Reading mutations in a minibinder for an XRE family regulator

The target is an XRE family transcriptional regulator from Bacteroidales, possibly just one domain of it. Its site combines helix and loop residues, mixing charged side chains with aliphatic and aromatic ones. The binder is an 84-residue miniprotein.

Target sequence: MTINERFGKIIRILYGGNKSAFASAIGVTPSVVDNITGKRQGNPSFEVIEKVSALAEVNIEWLITGKGEAFDFRSEEERRAQDIRRTSEVEIKLIEMLSTKDDTIRQQAEDIGRLKERINQLERRLEKTAGGANIEHTANAG

Starting binder: SNLYLLEFIFTMSESSAKLAAEVLKSAGLEAEFEIKDDKLIVRPKKPLEKEQVKAAIYRVQKVYNKNEKTTGKVKVELRPLKLN

Modelled complex:
């Protein structure tokens, strides 16, 4: 299933096949949607994908990779509980890495960097609704 | 790929039912909507995939929670639609 076909599935399942409703929901013109899902089979831009990520019902990893569940119909309460568990699992993994000895410090730093990137991606999704991140990116103190 | 020919019967206040019907229409669901006796009855005009059924319930659930100021699950009954 191509990414274009996955966009088609979002429209079919969540918007009854109504491309205009989908376009309105994510804040793009109908022609943008038609370019992706119509005969051109255009590649969605990163901006379009980011706008789809605002739909809580869509698993963005599935949209990008085609793997996993396409939709998430859990309640806000259930989502919040899962997010807390996931954060705790990352923290536990970091603690376990730090408890291993000496010569693994560089390995742990690389693994922490990967995990921090994952955490930052999740935080960026939350911060885009708040608009605060750009103010924080002042010049590096170095 | 399995298609379901069914109607939804949601139990909710009349104000919640009106709002839920508008949300489903805005989401592109082609259906007949009836609001009666603290119920929203939704009769799709076409058979639905399982995920479409879930999506409809999800959207109504959100309206119910917000408008009735509750975290409880909306009561829904799924009944087969009769076709000729």
């Amino acid at each position: 299933m191509t990414i274009n076909e996955r966009f088609g599935k979002i429209i079919r399942i969540l918007y009854g096949g109504n491309k205009s409703a989908f376009a309105s929901a994510i804040g793009v013109t109908p022609s943008v949607v038609d370019n992706i899902t119509g005969k051109r089979q255009g590649n969605p831009s990163f901006e379009v994908i980011e706008k789809v990520s605002a739909l809580a019902e869509v698993n963005i990893e599935w949209l990008i990779t085609g793997k996993g569940e396409a939709f998430d119909f859990r309640s806000e309460e259930e989502r919040r509980a899962q997010d807390i568990r996931r954060t705790s699992e990352v923290e536990i993994k970091l603690i376990e890495m730090l408890s291993t000895k000496d010569d693994t410090i560089r390995q742990q730093a690389e693994d922490i960097g990967r995990l921090k990137e994952r955490i930052n991606q999740l935080e960026r999704r939350l911060e885009k609704t708040a608009g605060g991140a750009n103010i924080e990116h002042t010049a590096n103190a170095g | 790929s399995n298609l379901y020919l069914l109607e939804f019967i949601f139990t909710m206040s009349e104000s919640s039912a009106k709002l839920a019907a508008e949300v489903l229409k805005s989401a592109g669901l082609e259906a007949e909507f009836e609001i009666k006796d603290d119920k929203l009855i939704v009769r799709p005009k076409k058979p639905l995939e399982k995920e479409q059924v879930k999506a409809a319930i999800y959207r109504v659930q959100k309206v119910y929670n917000k408008n009735e100021k509750t975290t409880g699950k909306v009561k829904v009954e799924l009944r087969p639609l009769k076709l000729n």

All structures and binding effects described here are computed, and none has been measured. Each trial is compared with the parent sequence, meaning the best design so far. Mutations are always in the binder.

Trial 1. Problem: K46, in a binder loop, has no steady contact with the target. What does K46R do? Solution: The variant ranks far lower and cannot be placed reliably on the target. The charge is unchanged, and the contacts offer no explanation.

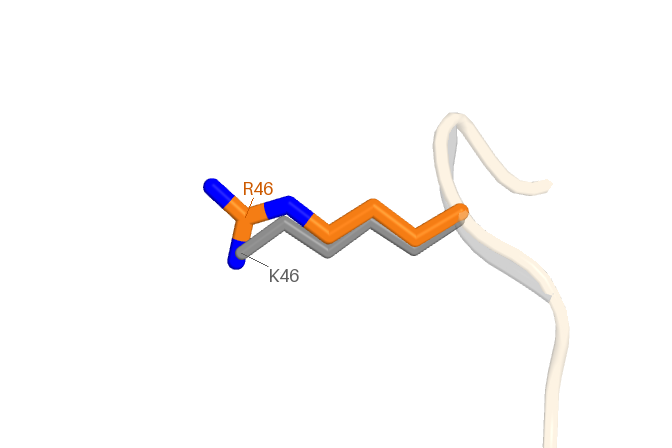
K46R is overlaid on the parent's pose, with the old side chain gray, the new one orange and no target residue (blue in these close-ups) near enough to draw. The close-ups each come from a single predicted structure, whose polar contacts are dashed; the description keeps to bonds found in a majority of the models.

Trial 2. Problem: N67, in binder helix 2, also lacks a lasting target contact. How does N67D fare? Solution: It is expected to be a much weaker binder, with no trustworthy binding mode. The added charge might disturb the helix, but no contact accounts for the drop.

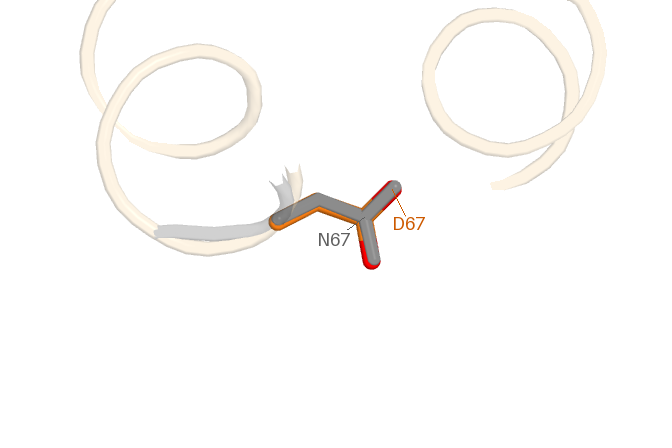
N67D is overlaid on the parent's pose, with no target residue in range.

Trial 3. Problem: A56, in helix 2, makes no steady target contact. What follows from A56I? Solution: The design ranks far higher and becomes the parent sequence. I56 stays off the target, but binder A27 now rests against target Y15, and binder R59 against target L14. The larger hydrophobic side chain may support the binder's own packing and so position these residues.

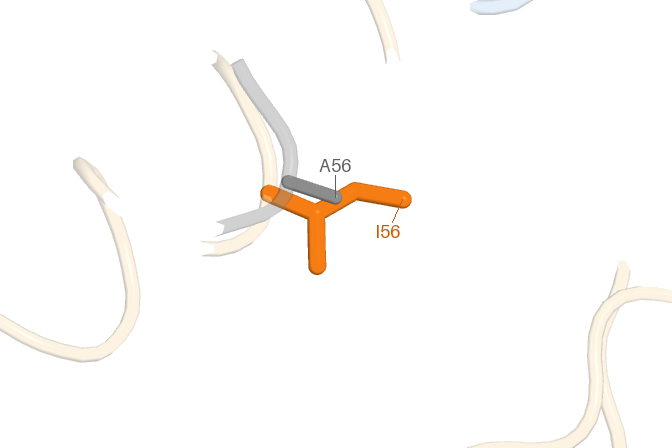
A56I is shown, with no target residue close enough to draw.

Trial 4. Problem: S26, in helix 1, grazes target A21. What is the effect of S26F? Solution: It ranks far lower, and its placement becomes uncertain. A rigid aromatic ring may fit poorly at this edge of the interface.

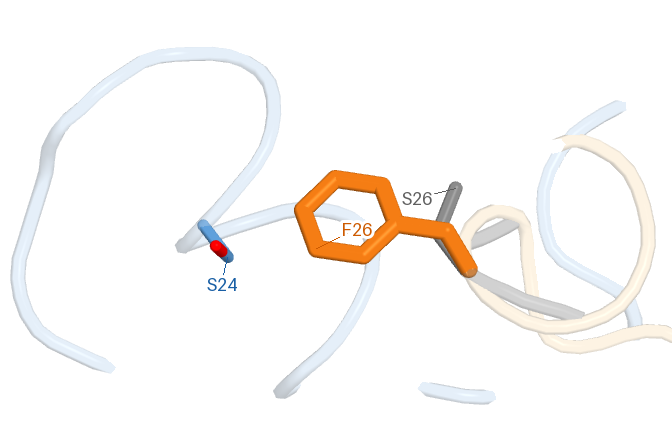
S26F is overlaid on the parent's pose near target S24.

Trial 5. Problem: A55, in helix 2, lies against target F73, while loop residue K73 has no steady target contact. How does A55R+K73D compare? Solution: Much weaker binding is expected, and no reliable complex emerges. Arginine may clash with a hydrophobic patch, though the charge reversal at binder position 73 could also be responsible.

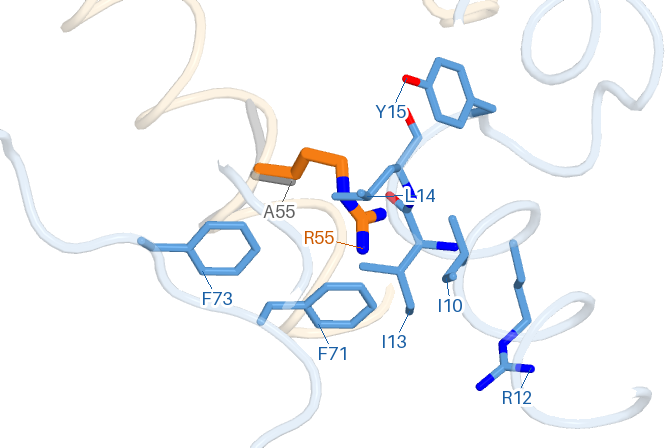
A55R is overlaid on the parent's pose among target I13, L14, F71 and F73.

Trial 6. Problem: What does A55L do to that same contact between binder A55 and target F73? Solution: The rank is about the same, so the parent stays. L55 reaches target I13 and L14 as well as F73, and binder Y58 gains a hydrogen bond to target E57. However, binder A27, E51 and Q52 each lose a contact, and E51 approaches the like-charged target E69. Gains and losses may cancel.

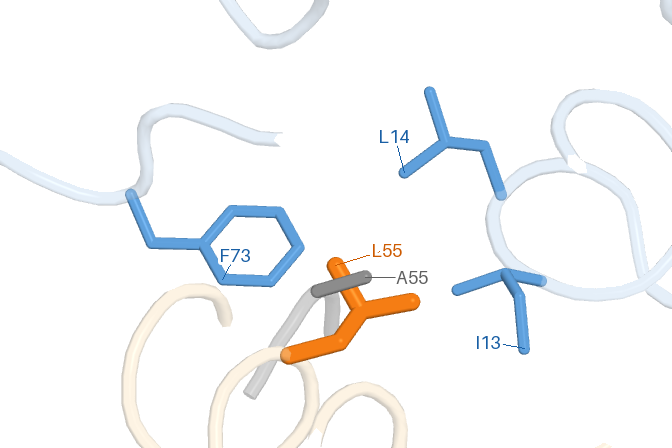
A55L is shown with target I13, L14 and F73.

Trial 7. Problem: I57, in helix 2, has no lasting contact with the target. What comes of I57T? Solution: It is expected to be a stronger binder and is carried forward. T57 makes no steady contact either, but binder E49 now touches target I13. The smaller, more polar residue probably acts indirectly.

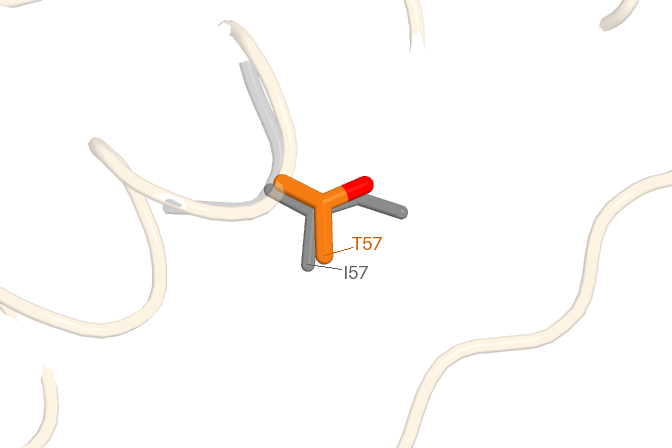
I57T is shown, with no target residue in range.

Trial 8. Problem: Loop residue E49 lies against target R12 and I13 and forms a salt bridge with R12. How does E49M rank? Solution: Far lower. Methionine keeps both packing contacts but has no charge to pair with arginine, which suggests that the salt bridge matters.

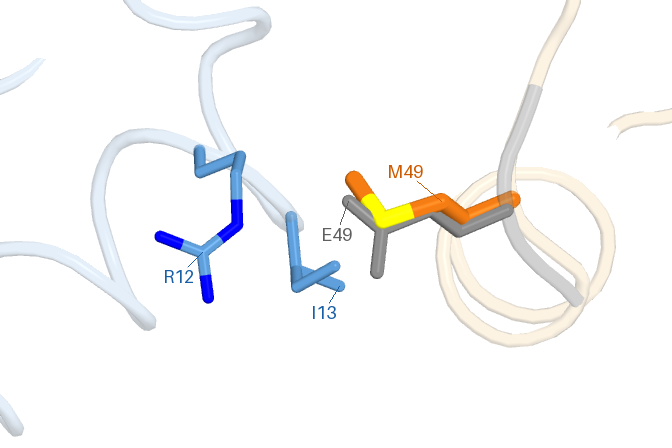
E49M is shown with target R12 and I13.

Trial 9. Problem: A27, in helix 1, brushes target L14, Y15, G16 and A21. E51, in helix 2, forms a salt bridge with target K9 and touches I13 and F71. What does A27I+E51M do? Solution: The pair ranks lower. I27 settles against Y15, and M51 adds target F73 but gives up the salt bridge. Packing of binder E49 with I13 and of R59 with L14 also disappears. Neither mutation can be singled out.

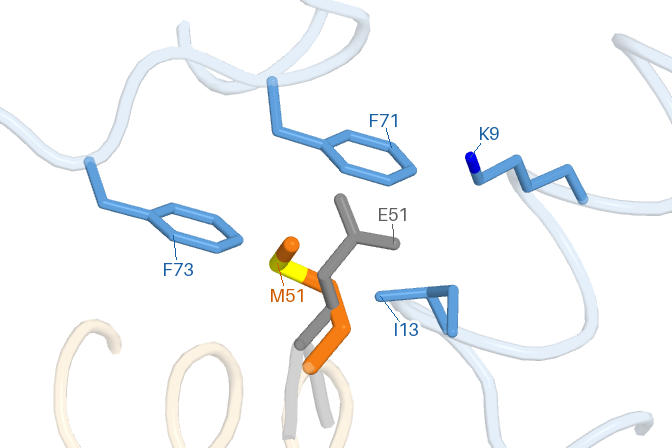
E51M is shown with target K9, I13, F71 and F73.

Trial 10. Problem: Y58, in helix 2, lies against target E57 and F73 and hydrogen-bonds to R79, while binder E51 pairs with target K9. What happens with E51M+Y58I? Solution: This variant is expected to be a much weaker binder. M51 again trades K9 for F73, and I58 keeps only F73. Binder R59 gains a hydrogen bond to target Y15, but its salt bridge with E57 passes to binder K62. Losing tyrosine's reach may contribute, though the mutations are not separated here.

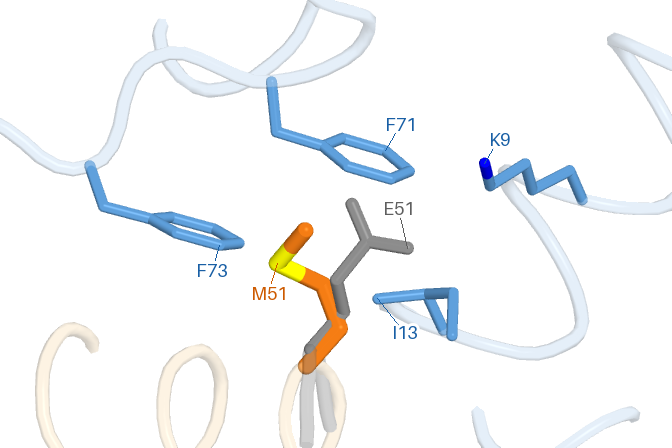
E51M is shown beside target K9, I13, F71 and F73.

Trial 11. Problem: Q52, in helix 2, hydrogen-bonds to the backbone of target R12 and touches I13, and binder A27 skims the area around target Y15. How does A27K+Q52E fare? Solution: It ranks lower. K27 meets Y15, and E52 keeps I13 but loses the hydrogen bond. Charged glutamate cannot donate to a backbone carbonyl, a plausible cause, although K27 may share the blame.

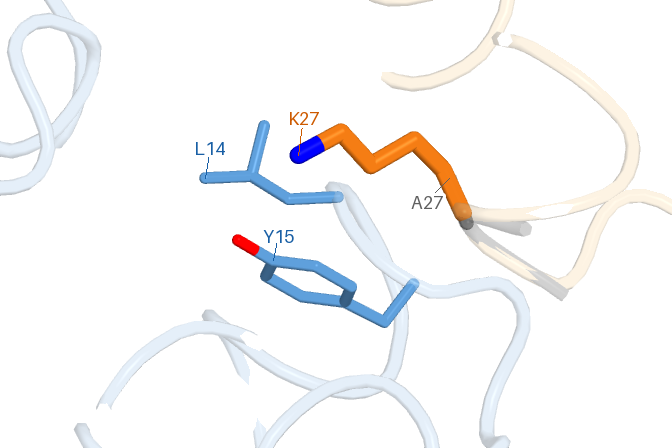
A27K is shown with target L14 and Y15.

Trial 12. Problem: V53, in helix 2, makes no steady target contact. What does V53G change? Solution: Expected binding is essentially unchanged, and the parent is kept. G53 also stays clear of the target. Glycine often destabilizes helices, but no penalty is apparent here.

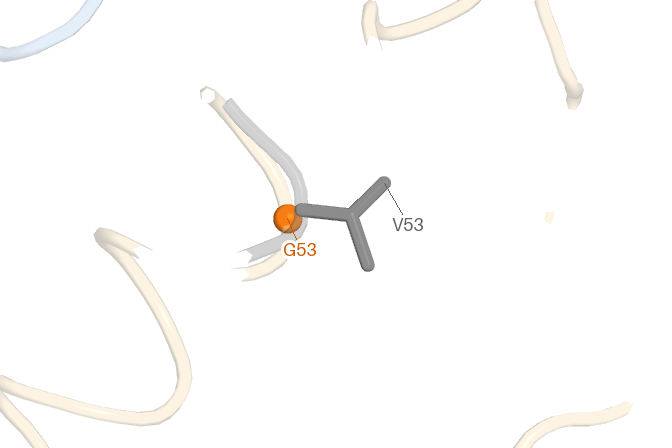
V53G is shown, with no target residue near enough to draw.

Trial 13. Problem: Binder Q52 contacts the target R12 backbone and I13. What is the result of Q52L? Solution: The design falls far down the ranking. L52 retains I13 but cannot form the hydrogen bond. Contacts shift elsewhere too: binder R59 loses its packing with target L14 and its salt bridge with E57, which binder Y58 and K62 now engage through polar contacts. The glutamine amide probably helps hold the helix in position.

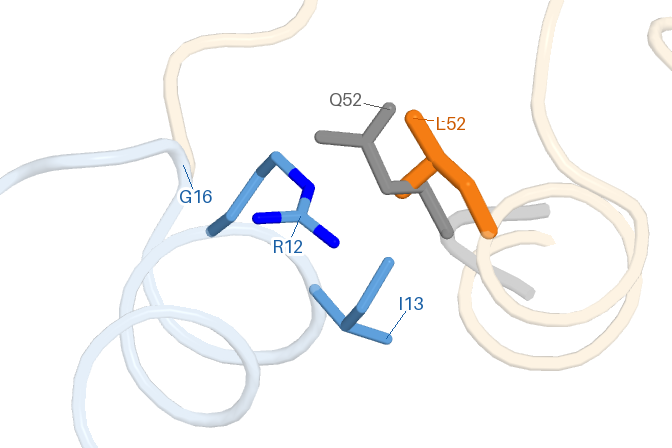
Q52L is shown with target R12, I13 and G16.

Trial 14. Problem: Binder Y58 spans target E57, F73 and R79. How does Y58Q compare? Solution: It is expected to be a far weaker binder. Q58 touches only F73, as isoleucine did. Tyrosine seems to suit this spot because it combines a broad ring with a hydroxyl that can reach R79.

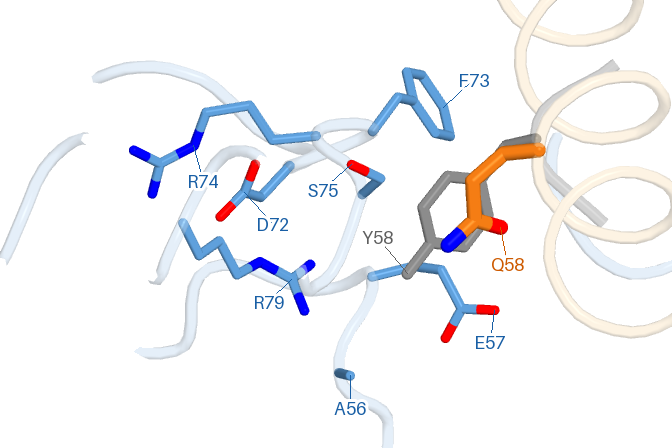
Y58Q is shown with target residues including E57, F73 and R79.

Trial 15. Problem: Binder E51 pairs with target K9 and touches I13 and F71. What does E51D do? Solution: The ranking hardly moves, and the parent stays. The shorter D51 keeps only I13, so the K9 salt bridge appears dispensable. Its loss alone is therefore unlikely to explain the E51M variants, though a negative charge here may still help.

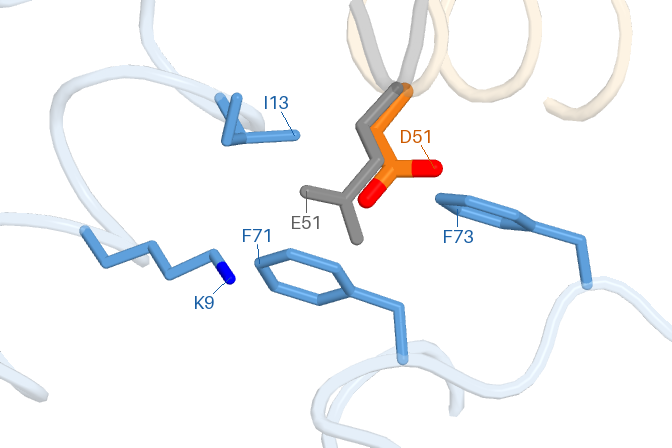
E51D is shown with target K9, I13, F71 and F73.

Trial 16. Problem: Binder A27 and the adjacent loop residue G28 lightly touch the target around Y15 and A21. What follows from A27F+G28Y? Solution: The pair ranks about level with the parent, which is retained. F27 rests on target Y15 and Y28 on N18 and A21, while binder R59 loses its packing with L14. This edge seems to accept bulk without rewarding it.

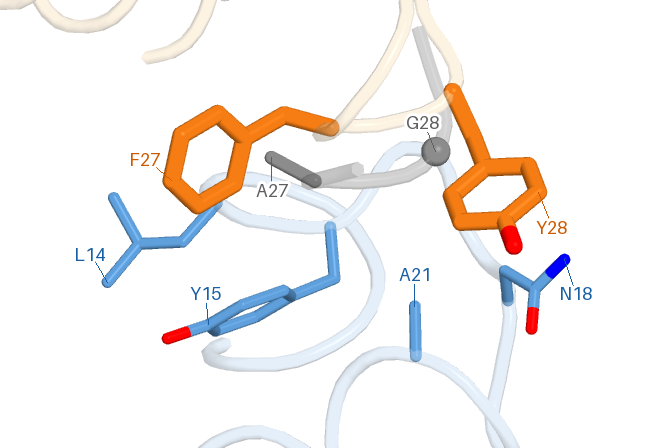
A27F+G28Y is shown with target L14, Y15, N18 and A21.

Trial 17. Problem: Binder Y58 contacts target E57, F73 and R79. Its neighbor R59 lies against target L14, hydrogen-bonds to that residue's backbone and forms a salt bridge with E57. How does Y58K+R59G fare? Solution: It ranks far lower, with no dependable docking. Removing two well-connected side chains probably undermines the interface, but their shares cannot be separated.

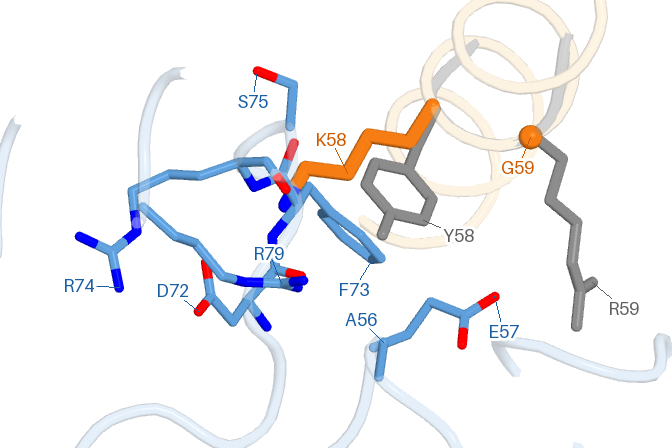
Y58K+R59G is overlaid on the parent's pose near target E57, F73 and R79.

Trial 18. Problem: Binder S26 grazes target A21, and K50, in helix 2, has no steady target contact. What does S26K+K50E do? Solution: The variant is expected to be a stronger binder and becomes the parent. K26 still only brushes A21, and E50 makes no steady contact. The contacts do not explain the gain, and neither mutation can take the credit alone.

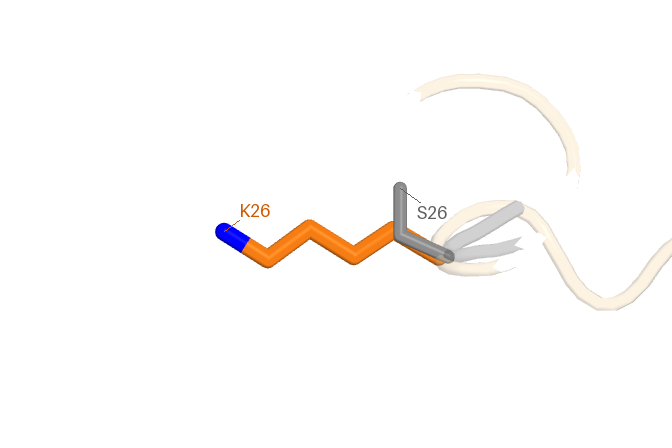
S26K is shown, with no target residue in range.

The best design overall carries S26K+K50E+A56I+I57T. It ranks far higher than the start, and its interface is predicted with confidence.

Final binder: SNLYLLEFIFTMSESSAKLAAEVLKKAGLEAEFEIKDDKLIVRPKKPLEEEQVKAITYRVQKVYNKNEKTTGKVKVELRPLKLN

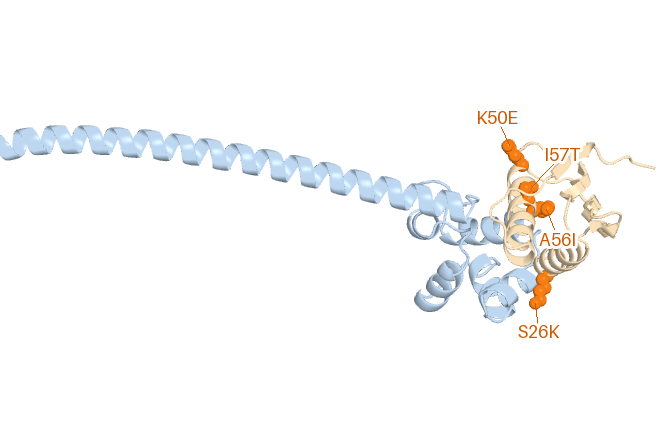
The final complex shows the target in pale blue, the binder in pale orange and the side chains that differ from the start as orange spheres.

The predictions favor an interface carried by binder helix 2 and the loop before it. They favor glutamate at 49 to pair with target R12, glutamine at 52 to bond with the R12 backbone, and tyrosine at 58 to span target E57, F73 and R79. Binder R59 links target L14 and E57, though it is never changed alone. Binder K54 and A55 cover target F73, and A27 meets Y15. Position 51 accepts either acidic residue, and 55 accepts alanine or leucine.

The favored changes lie outside the main contacts: isoleucine at 56, threonine at 57, and K26 together with E50. The predictions argue against hydrophobic replacements at 49 and 52, loss of the tyrosine at 58, and phenylalanine at 26. They also disfavor K46R and N67D, so even mild changes away from the target need checking.